Designing a nanobody against a Paenibacillus MmcQ/YjbR family DNA-binding protein

The starting design is a nanobody that rests its CDR1 and CDR3 loops on a mostly helical face of the target, a MmcQ/YjbR family DNA-binding protein from Paenibacillus. All structures and binding effects here are computed predictions, not laboratory measurements.

Target: MNTTEIMEYALSKPGAAADRPFDNETDVLRVGGKMFALLPSGAAPGEGSVTLKCPPEEAELLRMQYPEAVKPGYHMNKRHWNTVRLDGSLDPQEIMDMVDVSYMLVRGSLSKKMQQHILQHGGSDWNES

Starting design: QVQLVESGGGLVQAGGSLRLSCAASRYSRPNYAMAWFRRAPGKEREFVAAIRESDGSTYYADSVKGRFTISRDHAKNTVSLQMNSLRPEDTAVYYCAIELVRPTLDDEIDYFYWGQGTRVTVSA

Here is the predicted structure of the unmutated complex.
Amino acid sequence: MNTTEIMEYALSKPGAAADRPFDNETDVLRVGGKMFALLPSGAAPGEGSVTLKCPPEEAELLRMQYPEAVKPGYHMNKRHWNTVRLDGSLDPQEIMDMVDVSYMLVRGSLSKKMQQHILQHGGSDWNES
Amino acid sequence: QVQLVESGGGLVQAGGSLRLSCAASRYSRPNYAMAWFRRAPGKEREFVAAIRESDGSTYYADSVKGRFTISRDHAKNTVSLQMNSLRPEDTAVYYCAIELVRPTLDDEIDYFYWGQGTRVTVSA
């Protein structure tokens, strides 16, 4: 799974948007204005990464389970963020699960009114699966 | 992605019983809770029951307490809903759902993965 495929998957989430706020080399994905994924651009195939939010206990477990592919997040709170290597060592489904978790952690931190607005006006209708 | 498939719906007489099942294609991580919701014709989707992953504790909507029982089978990644003493007002499409990260069990906004639903019709 490459950075383009992850970008497309992450952008499919209701209310997800991308920008490059501080340099032209990192795509930042946001929901309700808050970051849920960071993707360095321009990486060679097999050398990309994605930085994602994670519950602290799960973040530690993932680092223990995948010590080469999952590292504490660069320039992020290390308790809550992991950097995941896109080198083919992780099952694409597991990476997509990590994106889903990051999105829900960040969306869930928004007010219920904001979340309802996002789900009514962004992406897929939550009444369908 | 995790796929959820509900089964066990159908037509039943009032006072009867049905057992719904929901199979997940694989274990989602993390998986905070599994739940059933339902949507009756012309109404909004409402919470029915949930089971917490960490300790197996269960939660029910007042309208189904004492009649419905939620249970799970970790080995098969399934959750079931035993529905007894069914009433015409239990007629609905029943949806299985997974909550990944939030502690609130009865709010559909916190559930991420959803099944397509299984129809239950309770005749008078």

Numbering runs sequentially along each chain, with no antibody scheme. Residues belong to the binder unless marked as the target's.

In CDR1, R26 and R29 form salt bridges with target D97 and E58 respectively, while P30 lies against target E58 and V101. In CDR3, L100, V101 and F112 cover the area around target V101 and M104, and Y113 hydrogen-bonds to target D97 and D100. Farther along, R102 meets target G108, and D107, I109 and D110 gather around target K112.

1. What do R26K, F112L and Y113F do together? Prediction: The modelled interface deteriorates sharply. The mutations alter the salt bridge partner of target D97, remove the ring beside target Y103 and M104, and delete the Y113 hydroxyl. Lost hydrogen bonds may contribute, but the variant has no reliable pose to show it.

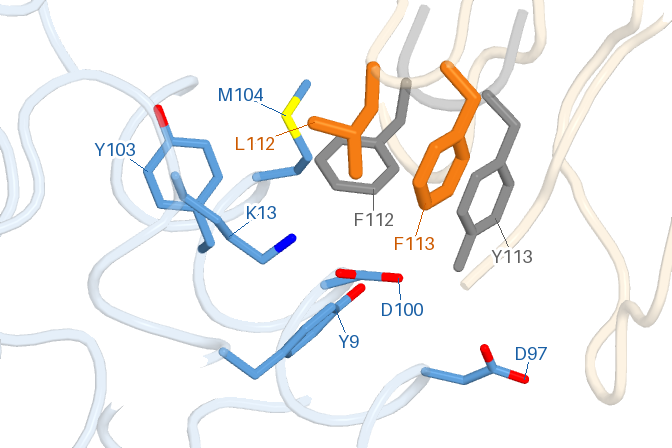
F112L and Y113F near target D97, D100, Y103 and M104, with old side chains gray, new ones orange and target residues blue. Here and below, any dashes link polar atoms that lie close in one sampled model; only those that persist from model to model count as bonds in the text.

2. How does D110R fare? Prediction: The modelled interface deteriorates. D110 pairs with target K112, a salt bridge that arginine cannot make. That loss plausibly matters in this design, although the new contacts are uncertain.

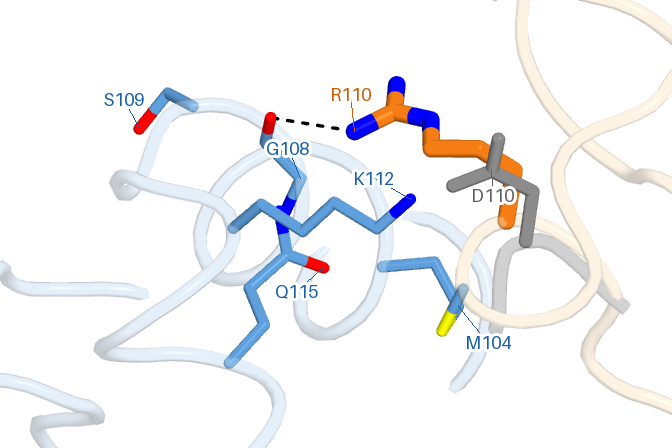
D110R with target G108, K112 and Q115.

3. What follows from R26H, I109W and D110Q? Prediction: Together they make the modelled interface deteriorate. Charged partners for target D97 and K112 are replaced, and a bulky ring takes the place of the isoleucine against target Q115, Q116 and L119. Without a dependable pose, the cause stays open.

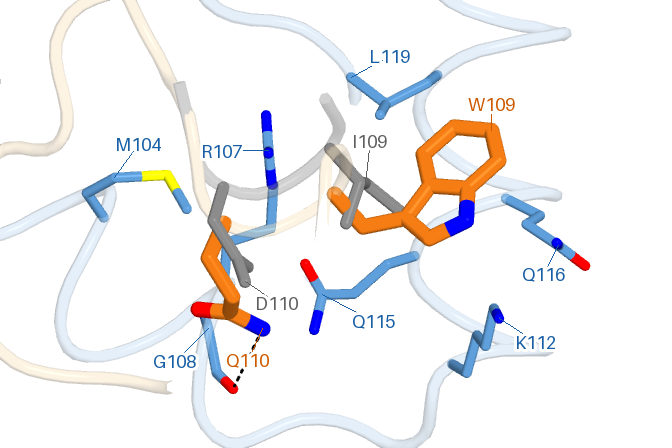
I109W and D110Q near target K112, Q115, Q116 and L119.

4. What about V101L, D110I and Y113F? Prediction: A large deterioration of the modelled interface follows. The side chain facing target V101, M104 and L105 grows, while the D110 charge and Y113 hydroxyl disappear. Crowding or lost polar contacts could be responsible, but the binder cannot be placed confidently.

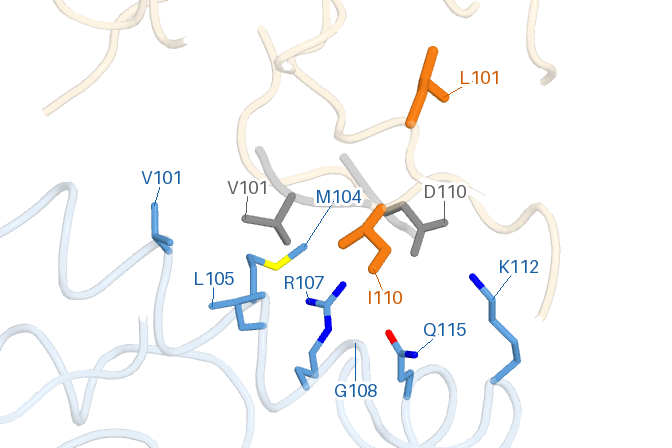
V101L and D110I, laid onto the earlier design's pose, near target V101, L105 and K112.

5. What is the effect of R102Y? Prediction: With tyrosine, the modelled interface deteriorates. R102 hydrogen-bonds to the backbone of target G108, which a stiffer aromatic side chain may struggle to reach. The variant's own pose is unresolved.

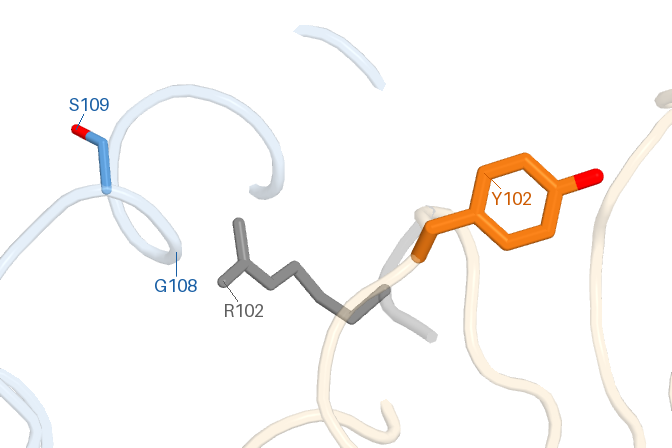
R102Y beside target G108 and S109.

6. How do R26N, R29K and R102G perform? Prediction: The modelled interface deteriorates. The original arginines reach target D97, E58, Q65 and G108. Their replacements offer fewer hydrogen-bond donors, a possible explanation that the uncertain pose cannot confirm.

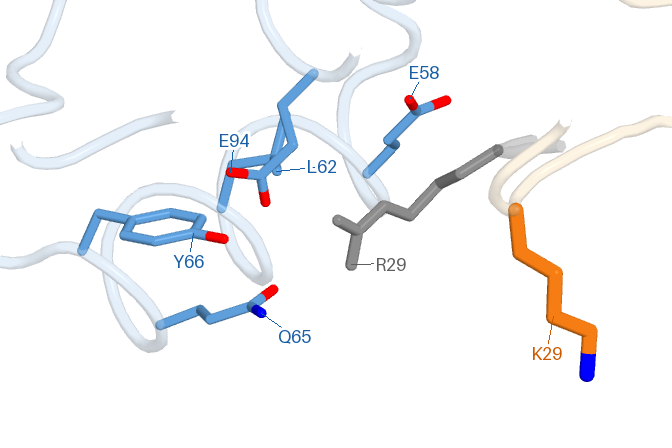
R29K with target E58, L62 and Q65.

7. What happens with P30F? Prediction: The modelled interface improves greatly. F30 keeps proline's contacts with target E58 and V101 and adds target L62, D97 and M98, suggesting that the ring fills a partly hydrophobic hollow. Nearby, S28 gains a hydrogen bond to target D97, and R29 settles against target L62. This variant becomes the running best.

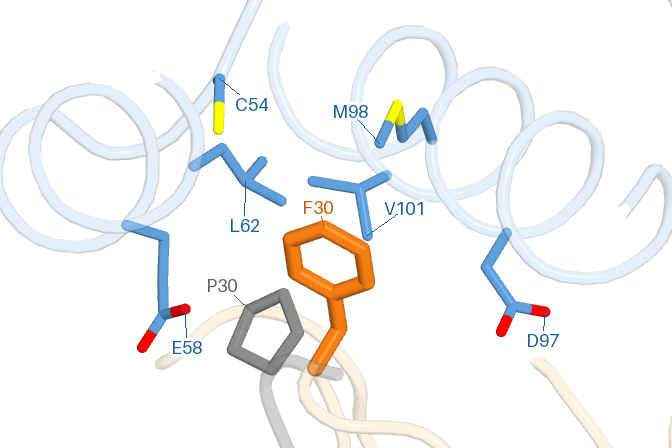
P30F among target E58, L62, D97, M98 and V101.

8. What comes of R26F, F30P and F112Y? Prediction: Against the running best, the modelled interface deteriorates sharply. Neither F26 nor P30 holds a lasting contact, so the salt bridge to target D97 and the F30 packing are gone. Y112 hydrogen-bonds to target K13, apparently too little to offset the CDR1 losses.

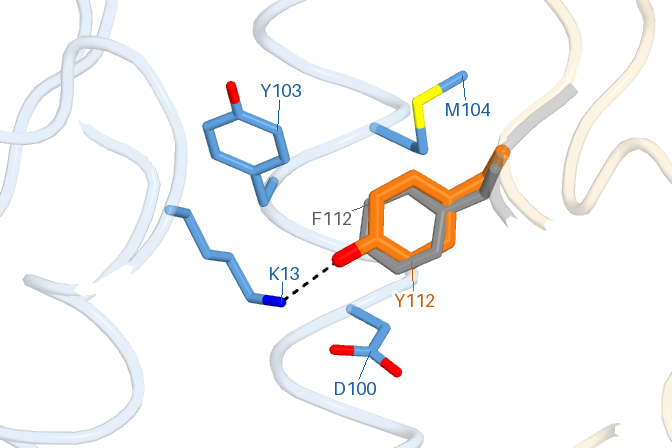
F112Y with target K13, D100, Y103 and M104.

9. How do S28T, F30W and F112A fare? Prediction: The modelled interface improves. T28 preserves the hydrogen bond to target D97, W30 gives up target M98 but reaches target C54 and P55, and A112 touches only target M104. The broader ring may be the reason, though no variant isolates it. All three mutations enter the running best.

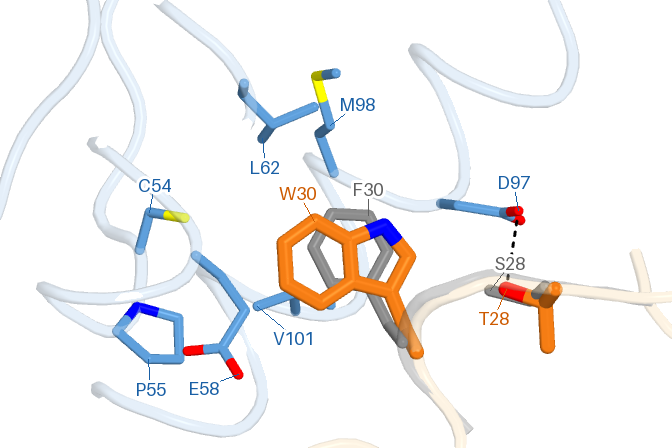
F30W and S28T near target C54, P55, L62 and D97.

10. What does R29Q do? Prediction: It makes the modelled interface deteriorate. R29 lies along target L62 and hydrogen-bonds to target Q65, whereas Q29 only grazes target L62 and E94. Arginine's length seems useful here.

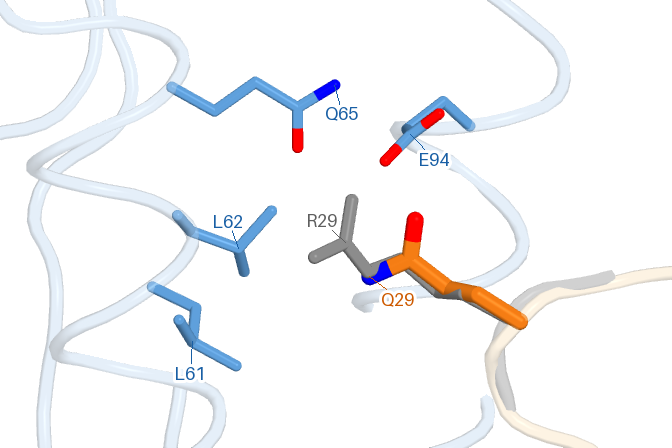
R29Q with target L62, Q65 and E94.

11. What results from R26F, I109T and Y113F? Prediction: The modelled interface deteriorates severely, leaving no trustworthy pose. The phenylalanines cannot reproduce the polar bonds to target D97 and D100, and threonine offers less nonpolar surface toward target L119. Any of these could contribute.

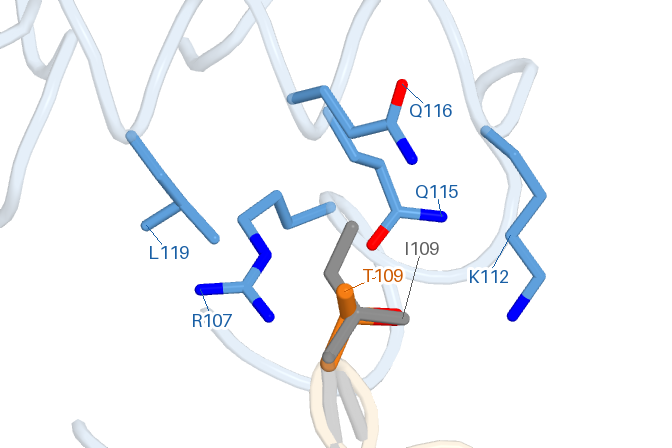
I109T, laid onto the earlier design's pose, near target K112, Q115, Q116 and L119.

12. How does D110R behave in the current running best? Prediction: The modelled interface holds about level. R110 trades the salt bridge with target K112 for a hydrogen bond to the backbone of target G108, a bond R102 loses. The remodelled CDR1 may make the salt bridge more dispensable than in variant 2. The running best keeps D110.

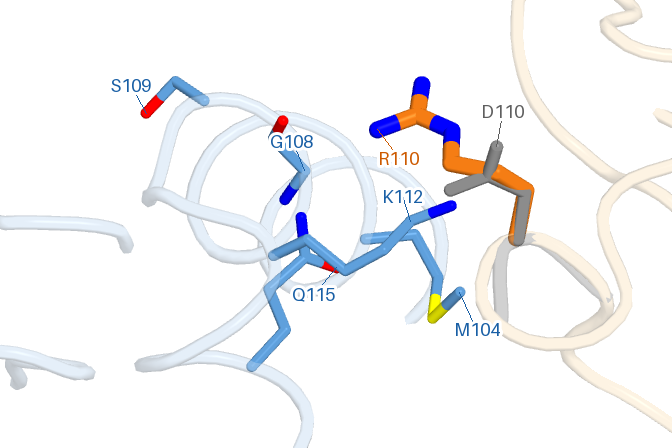
D110R beside target G108, S109 and K112.

13. What if R29Q, S57R and D110R are combined? Prediction: There is a steep deterioration in the modelled interface. Q29 loses target Q65, R110 shifts from target K112 to G108, and T28 loses its bond to target D97. Position 57 makes no stable contact before or after. Disturbing both loops may compound the cost, though S57R is never tested alone.

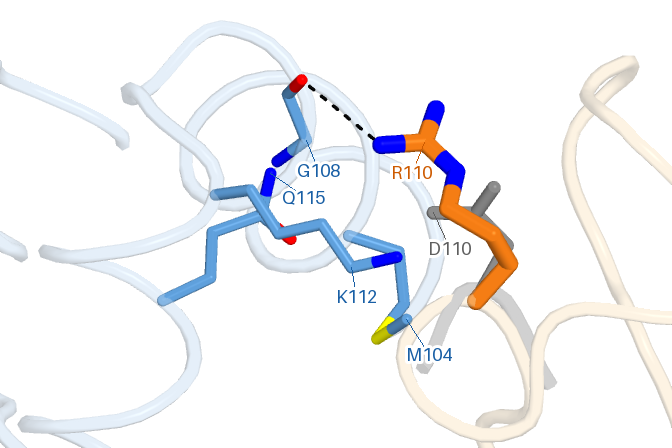
D110R near target M104, G108 and K112.

14. What does R102E change? Prediction: The modelled interface deteriorates. E102 loses hold of target G108, probably because glutamate cannot donate a hydrogen bond to a backbone carbonyl. Binder V101 also slips away from target P55 and V101.

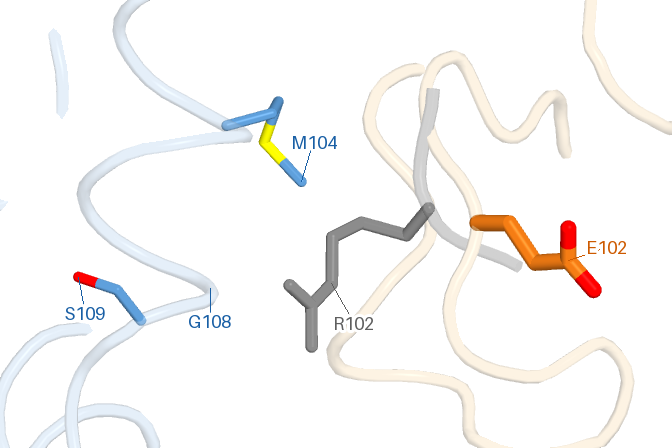
R102E with target M104, G108 and S109.

15. What about A112I? Prediction: The modelled interface is essentially unchanged. Isoleucine keeps target M104 and adds target D100, while T28 touches target D97 without its hydrogen bond. Extra bulk at 112 appears to bring little, and A112 stays.

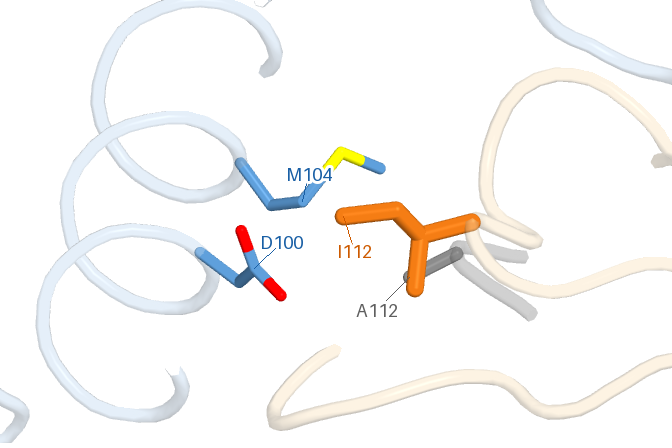
A112I beside target D100 and M104.

16. How do R26T, W30D and D110Y perform? Prediction: The modelled interface deteriorates greatly. T26 and D30 make no lasting contacts, and Y110 swaps the salt bridge to target K112 for glancing touches around target G108. A small acid likely suits the tryptophan's site poorly, given its nonpolar and acidic lining, but the mutations' effects cannot be separated.

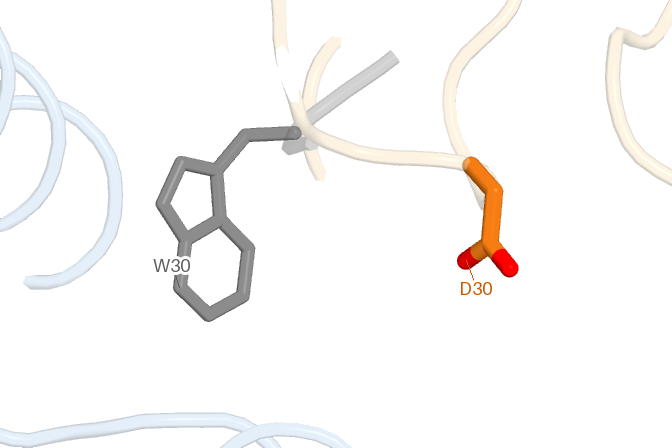
W30D, with the old binder laid onto the new pose and no target residue close enough to draw.

The best design overall is variant 9, which differs from the start by S28T, P30W and F112A. Its modelled interface is greatly improved over the start and is predicted with confidence.

Final design: QVQLVESGGGLVQAGGSLRLSCAASRYTRWNYAMAWFRRAPGKEREFVAAIRESDGSTYYADSVKGRFTISRDHAKNTVSLQMNSLRPEDTAVYYCAIELVRPTLDDEIDYAYWGQGTRVTVSA

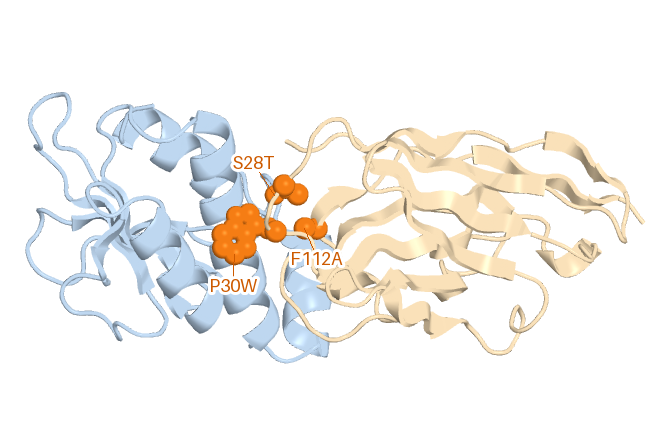
The final complex, with the target pale blue, the binder pale orange and side chains that differ from the start as orange spheres.

What the predictions favor most clearly is a large aromatic side chain at binder position 30, against target E58, L62, D97 and V101. They also favor arginine at 29, reaching target L62 and Q65, and at 102, bonding to the backbone of target G108. Target D97 and D100 appear to want a positive charge or hydrogen-bond donors, supplied by R26, serine or threonine at 28, and Y113. Aliphatic L100, V101 and I109 provide packing. Support for these last two groups comes only from contacts and combined mutations.

Position 112 accepts alanine or isoleucine about equally. Aspartate at 110, joining D107 at target K112, is the safer choice, since arginine is tolerated in only one setting. The predictions argue against proline or aspartate at 30, glutamine at 29, tyrosine or glutamate at 102, and combinations that replace R26 or remove the Y113 hydroxyl.